This site poses a problem of mixed chemistry. The target, a DUF6455 domain-containing protein from Rhodobacterales, presents a largely helical face where aromatic and aliphatic side chains lie among lysines and arginines. A binder has to cover the nonpolar surface while leaving nearby charged and polar groups either a partner or access to water.

Target sequence: MKPLGDRKQHYWLVKQMAKATGADVVGAHASGRLAQSDWANLVQTCRECDWSEGCQRWLHTNPKASDAPASCPNCDRFAALQAV

Starting design, an 87-residue minibinder: NLAYHELSDEEKQAIDNALEEIFAEFSDDEIAAAGRGSRRLMRRIERKGRRLMKRMSPDVAAEFYLDLMAFIIAFGHLAARDERRNQ

All structures and binding effects described here come from computation, and none has been measured. Each mutant is built on and compared with the working design, the best sequence so far. Mutations are always in the binder, and target residues are identified as such.

## Mutant 1: R81→T

R81→T: no appreciable change in predicted binding. R81, in helix 4, hydrogen-bonds to target N41. The shorter threonine gives up that bond and only grazes target Q44, which suggests that the bond contributes little. The starting sequence remains the working design.

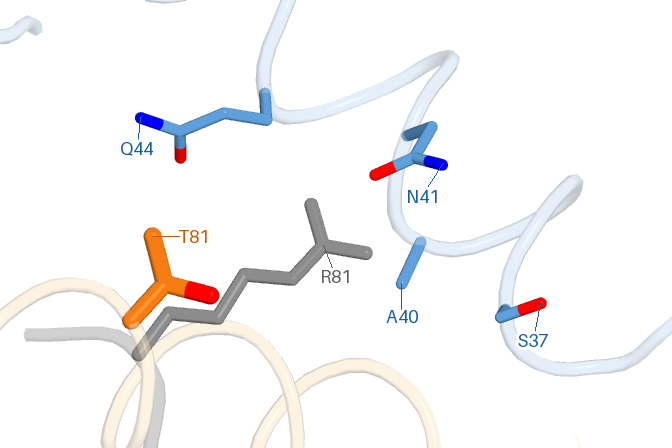
R81→T near target S37, A40, N41 and Q44, with the old side chain in gray, the new one in orange and target residues in blue. Dashes in these pictures mark polar contacts in a single prediction; the text follows the consensus of the predictions, so the two can differ.

## Mutant 2: F71→M

The F71→M change seems to help in the model. Both side chains rest against target Y11 from helix 4, so the contacts alone do not explain the gain, though flexible methionine may fit the ring more comfortably. Elsewhere, binder D28 moves its salt bridge from target R7 to K8. M71 is carried forward.

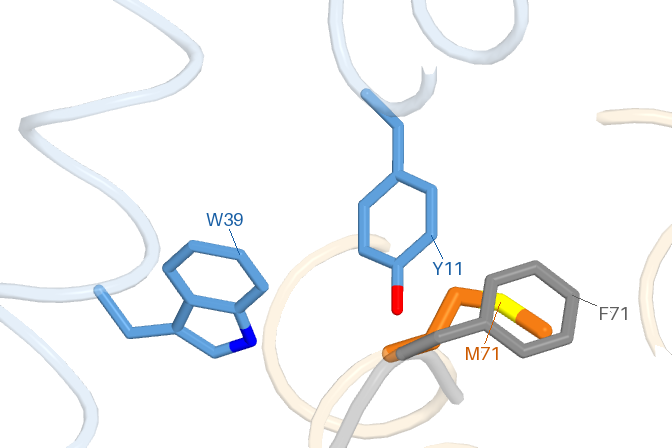
F71→M beside target Y11 and W39.

## Mutant 3: E63→A + R85→W

As far as binding the target goes, E63→A + R85→W is predicted to be neutral. In helix 4, E63 only brushes target V26, while R85 lies against target L4. Neither replacement keeps a lasting contact, so both interactions appear dispensable. The working design is unchanged.

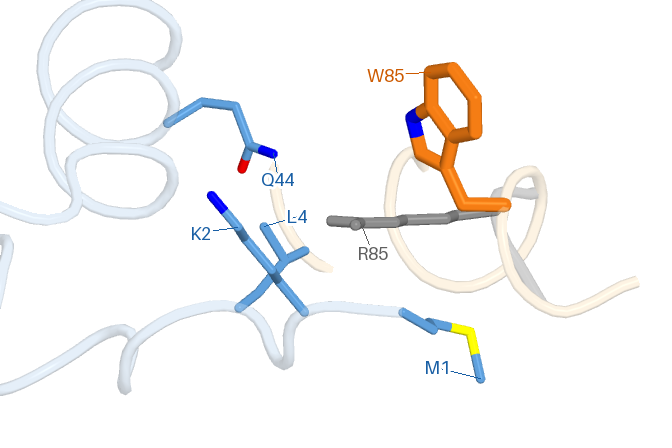
R85→W with target M1, K2, L4 and Q44.

## Mutant 4: F23→Q

For predicted binding to the target, F23→Q is strongly beneficial. F23, in helix 1, sits against target K8, Y11 and W12. Glutamine lets go of Y11 but keeps the packing with K8 and W12 and the backbone hydrogen bond to K8, and it adds a hydrogen bond to W12.

Tryptophan carries a ring NH that an amide oxygen can pair with, and satisfying it plausibly accounts for much of the gain. Other contacts shift too, including the return of binder D28's salt bridge to target R7. Q23 joins the working design.

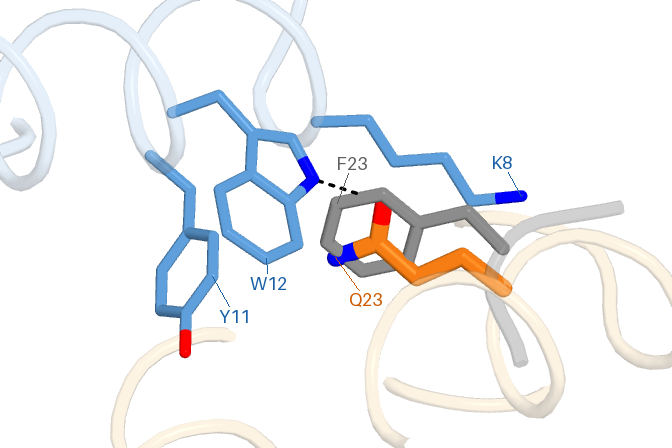
F23→Q among target K8, Y11 and W12.

## Mutant 5: A32→W + R81→Q + D82→W

Predicted consequence of A32→W + R81→Q + D82→W: greatly weakened binding. In the working design, A32 in helix 2 just reaches target R7, R81 contacts target N41 and Q44, and D82 in helix 4 forms salt bridges with target R7 and R47.

The mutant cannot be placed reliably on the target, so its contacts are unknown. Replacing the arginines' acidic partner with a bulky ring is a reasonable suspect, but the mutations cannot be separated. None is kept.

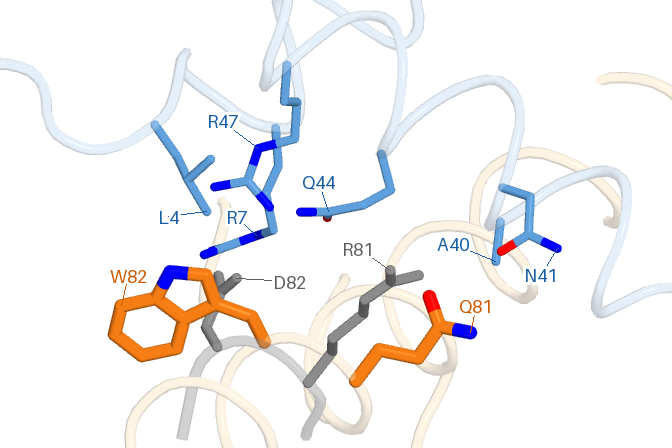
R81→Q + D82→W with target R7, N41, Q44 and R47.

## Mutant 6: I73→S

I73→S: a worse binder, by prediction. I73, in helix 4, leans on target Q36. Serine keeps that contact and even adds a hydrogen bond to it, so the contacts offer no obvious cause. One possibility is that the bond does not repay the cost of taking water away from the polar groups. The working design keeps I73.

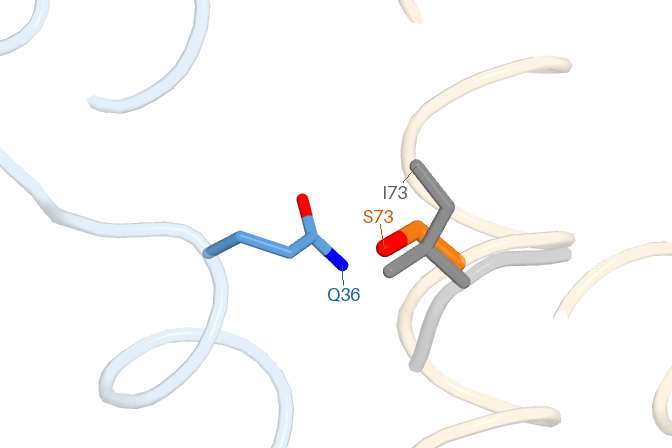
I73→S next to target Q36.

## Mutant 7: A70→L + R81→M

The A70→L + R81→M change seems to help computed binding. A70, in helix 4, touches target H29 and has a backbone hydrogen bond to target Q36. Leucine loses that bond but spreads across target V26, H29 and W39. At position 81, methionine drops the hydrogen bond to target N41 and lies along A40 and Q44.

Better filling of the largely nonpolar patch around position 70 is an attractive explanation, although neither mutation is tested alone. Both are carried forward.

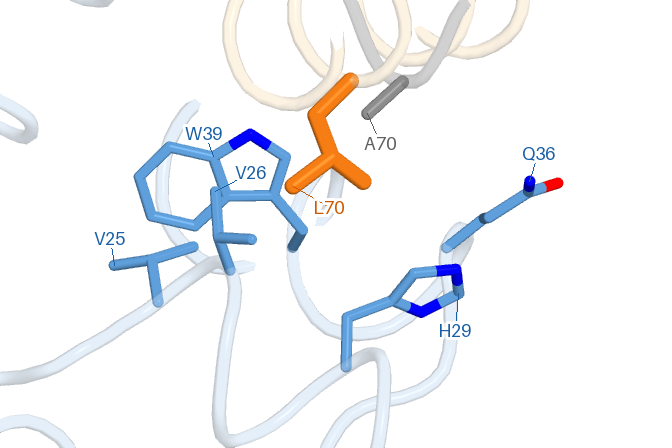
A70→L with target V25, V26, H29, Q36 and W39.

## Mutant 8: D9→A + E20→Q

As far as modelled binding goes, D9→A + E20→Q is neutral. Both mutations remove acids from helix 1. Alanine loses the salt bridge to target K64, while glutamine rests on target W12 as glutamate did. The bridge to this loop lysine may be worth little, as is common for ion pairs that compete with water. Neither mutation is adopted.

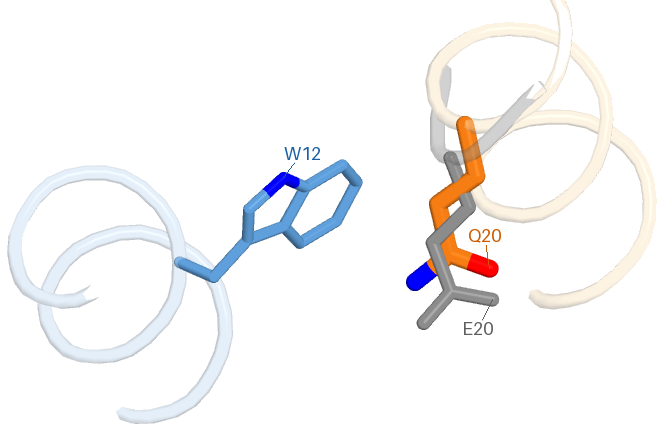
E20→Q beside target W12.

## Mutant 9: L70→Y

For binding to the target, L70→Y is predicted to be detrimental. Tyrosine still meets target V26 and H29 but loses leucine's contact with W39. A flat, hydroxyl-tipped ring probably follows this surface less well than a branched aliphatic group. L70 stays.

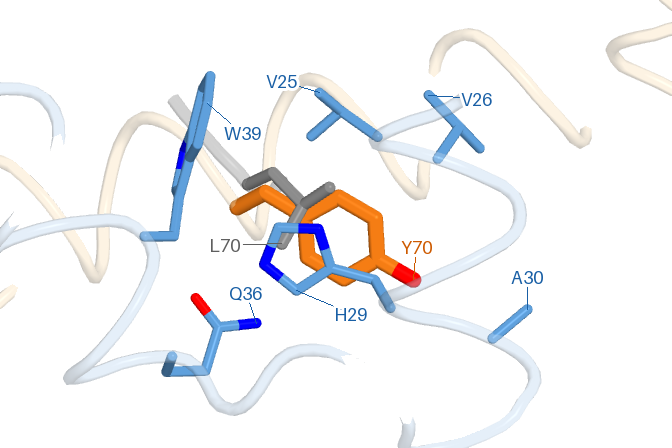
L70→Y with target V26, H29 and W39 and their neighbours.

## Mutant 10: F26→Y

Expected consequence of F26→Y: preserved binding. This binder residue lies in the loop between helices 1 and 2, and with either ring it makes a backbone hydrogen bond to target K8. The added hydroxyl finds no target partner, which likely explains the indifference. The working design retains F26.

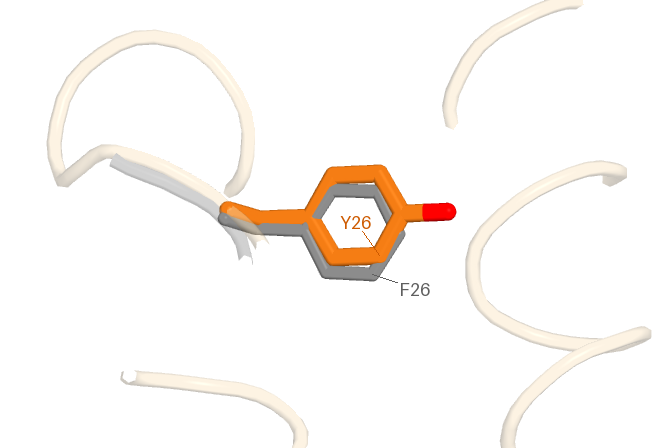
F26→Y, with no target residue near enough to be drawn.

## Mutant 11: D9→E + H77→S + D82→W

D9→E + H77→S + D82→W: a far worse binder in the prediction. E9 does not hold the salt bridge to target K64. H77, in helix 4, covers target S37 and A40, whereas serine only skims Q36 and A40. W82 loses the salt bridges to target R7 and R47 and settles on nothing in their place.

Losing the K64 bridge is tolerated in mutant 8, so suspicion falls on positions 77 and 82. D82→W also appears in mutant 5, but neither case isolates it. The working design stands.

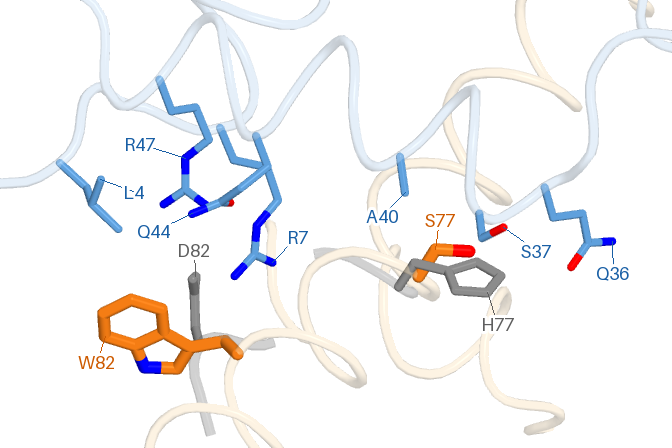
H77→S + D82→W with target R7, Q36, S37, A40 and R47.

## Mutant 12: L70→H

The L70→H change seems to hurt predicted binding severely. Histidine packs against target H29, hydrogen-bonds to it and makes a backbone hydrogen bond to target Q36, but it abandons V26 and W39. The polar bonds apparently cannot replace the nonpolar coverage that leucine provides. L70 is again retained.

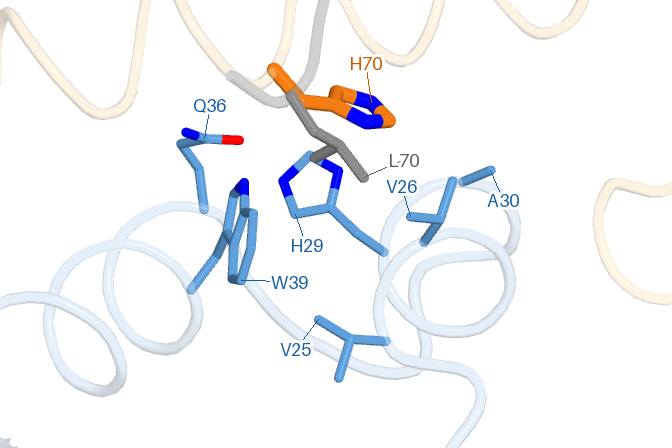
L70→H among target V26, H29, Q36 and W39.

## Mutant 13: L2→I + N17→D + F75→M

As far as binding the target goes, L2→I + N17→D + F75→M is computed to be neutral. Position 2, in the N-terminal loop, and position 17, in helix 1, have no persistent target contact before or after. F75, in helix 4, lies against target R7, K8 and Y11, and methionine keeps R7 and Y11. A sizeable nonpolar side chain may be enough there. These mutations are not carried forward.

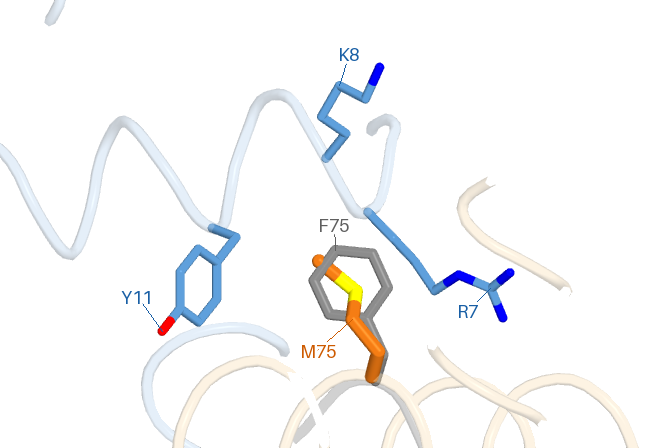
F75→M beside target R7, K8 and Y11.

## Mutant 14: E20→I + E63→N + I73→G

For modelled binding to the target, E20→I + E63→N + I73→G is beneficial. Isoleucine keeps the contact with target W12 and offers its ring a wholly nonpolar side chain. N63 has only a faint contact with target V26, where E63 had come to pack, but it removes a negative charge close to target D24. G73 largely withdraws from target Q36.

Better packing and relief of charge repulsion are both plausible contributors. Given the result with serine at 73, glycine could be harmless or could carry a cost that the other mutations outweigh. All three enter the working design.

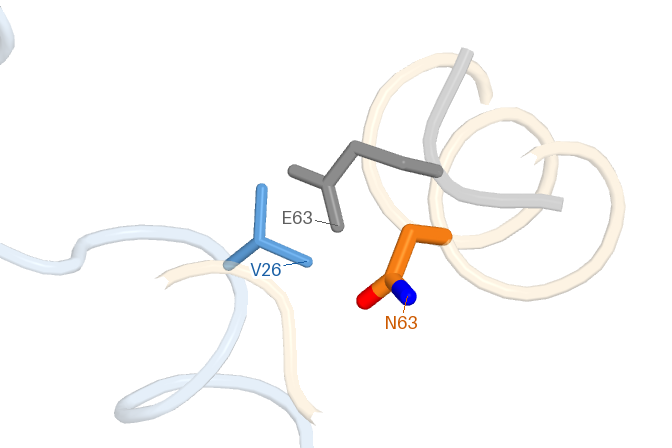
E63→N near target V26.

## Mutant 15: L70→F + L78→A

Computed consequence of L70→F + L78→A: sharply weakened binding. L70 now contacts target V25, V26, H29 and W39. Phenylalanine leaves V26 while adding packing with target L34 and Q36 and backbone hydrogen bonds to Q36 and W39. Further along helix 4, L78 spans target R7, V43 and Q44, of which alanine keeps only R7.

The ring may fit poorly despite its wider reach, as tyrosine and histidine seem to, and alanine may leave a gap. Their shares of the loss are unresolved, and both leucines stay.

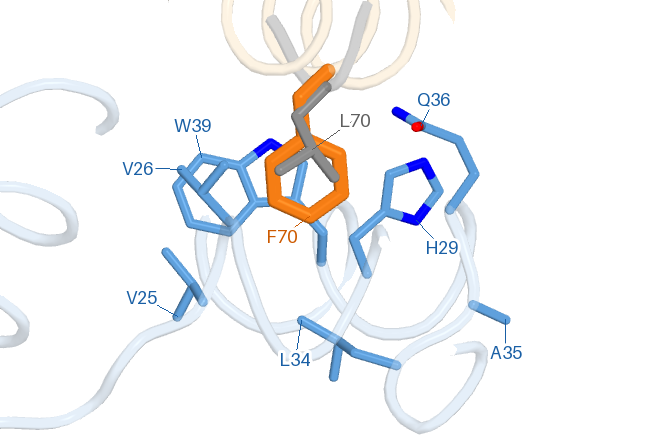
L70→F with target V25, V26, H29, L34, Q36 and W39.

## Mutant 16: A74→F

A74→F: a much worse binder, according to the model. A74, in helix 4, sits against target Y11 and A40. Phenylalanine also reaches target W39 and V43, but binder L70 loses target V26 and binder F75 loses target R7. The ring probably acts as a wedge in a close-fitting region, disturbing its neighbours. A74 is kept.

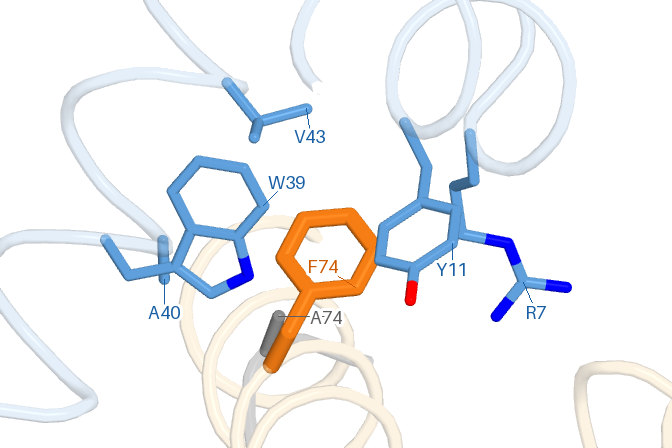
A74→F among target R7, Y11, W39, A40 and V43.

## The resulting design

The best design overall is mutant 14, which differs from the start by E20→I + F23→Q + E63→N + A70→L + F71→M + I73→G + R81→M. It is predicted to bind far better than the starting design, and its interface is modelled with confidence.

Final sequence: NLAYHELSDEEKQAIDNALIEIQAEFSDDEIAAAGRGSRRLMRRIERKGRRLMKRMSPDVAANFYLDLMLMIGAFGHLAAMDERRNQ

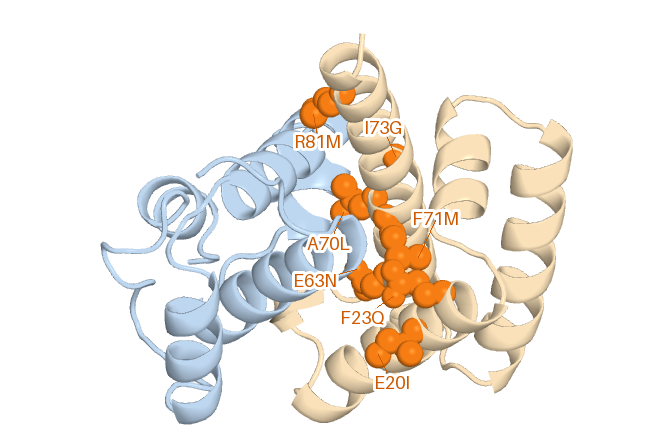
The whole final complex, with the target in pale blue, the binder in pale orange and side chains that differ from the start as orange spheres.

## What this target wants from a binder

The predictions favor an interface carried by helices 1 and 4. Helix 1 covers target W12 with L19, I20 and Q23, while binder D16 pairs with target K15 and K19. The clearest preference here is at position 23, for an amide that can both pack against the tryptophan and hydrogen-bond to it.

On helix 4, they favor nonpolar side chains matched to the available space: leucine at 70 against target V25, V26, H29 and W39, methionine at 71 against target Y11, and a small residue such as alanine at 74. Combined mutants also argue, less directly, for keeping H77, L78 and an acid at 82 facing target R7 and R47, and for an uncharged residue at 63 near target D24. Binder positions 9, 26, 75, 81 and 85 appear more forgiving.

The predictions disfavor rings at 70, bulk at 74, serine at 73 and combinations that put tryptophan at 82. Extra contacts or hydrogen bonds do not by themselves improve predicted binding at this site, particularly when they come at the expense of existing nonpolar packing.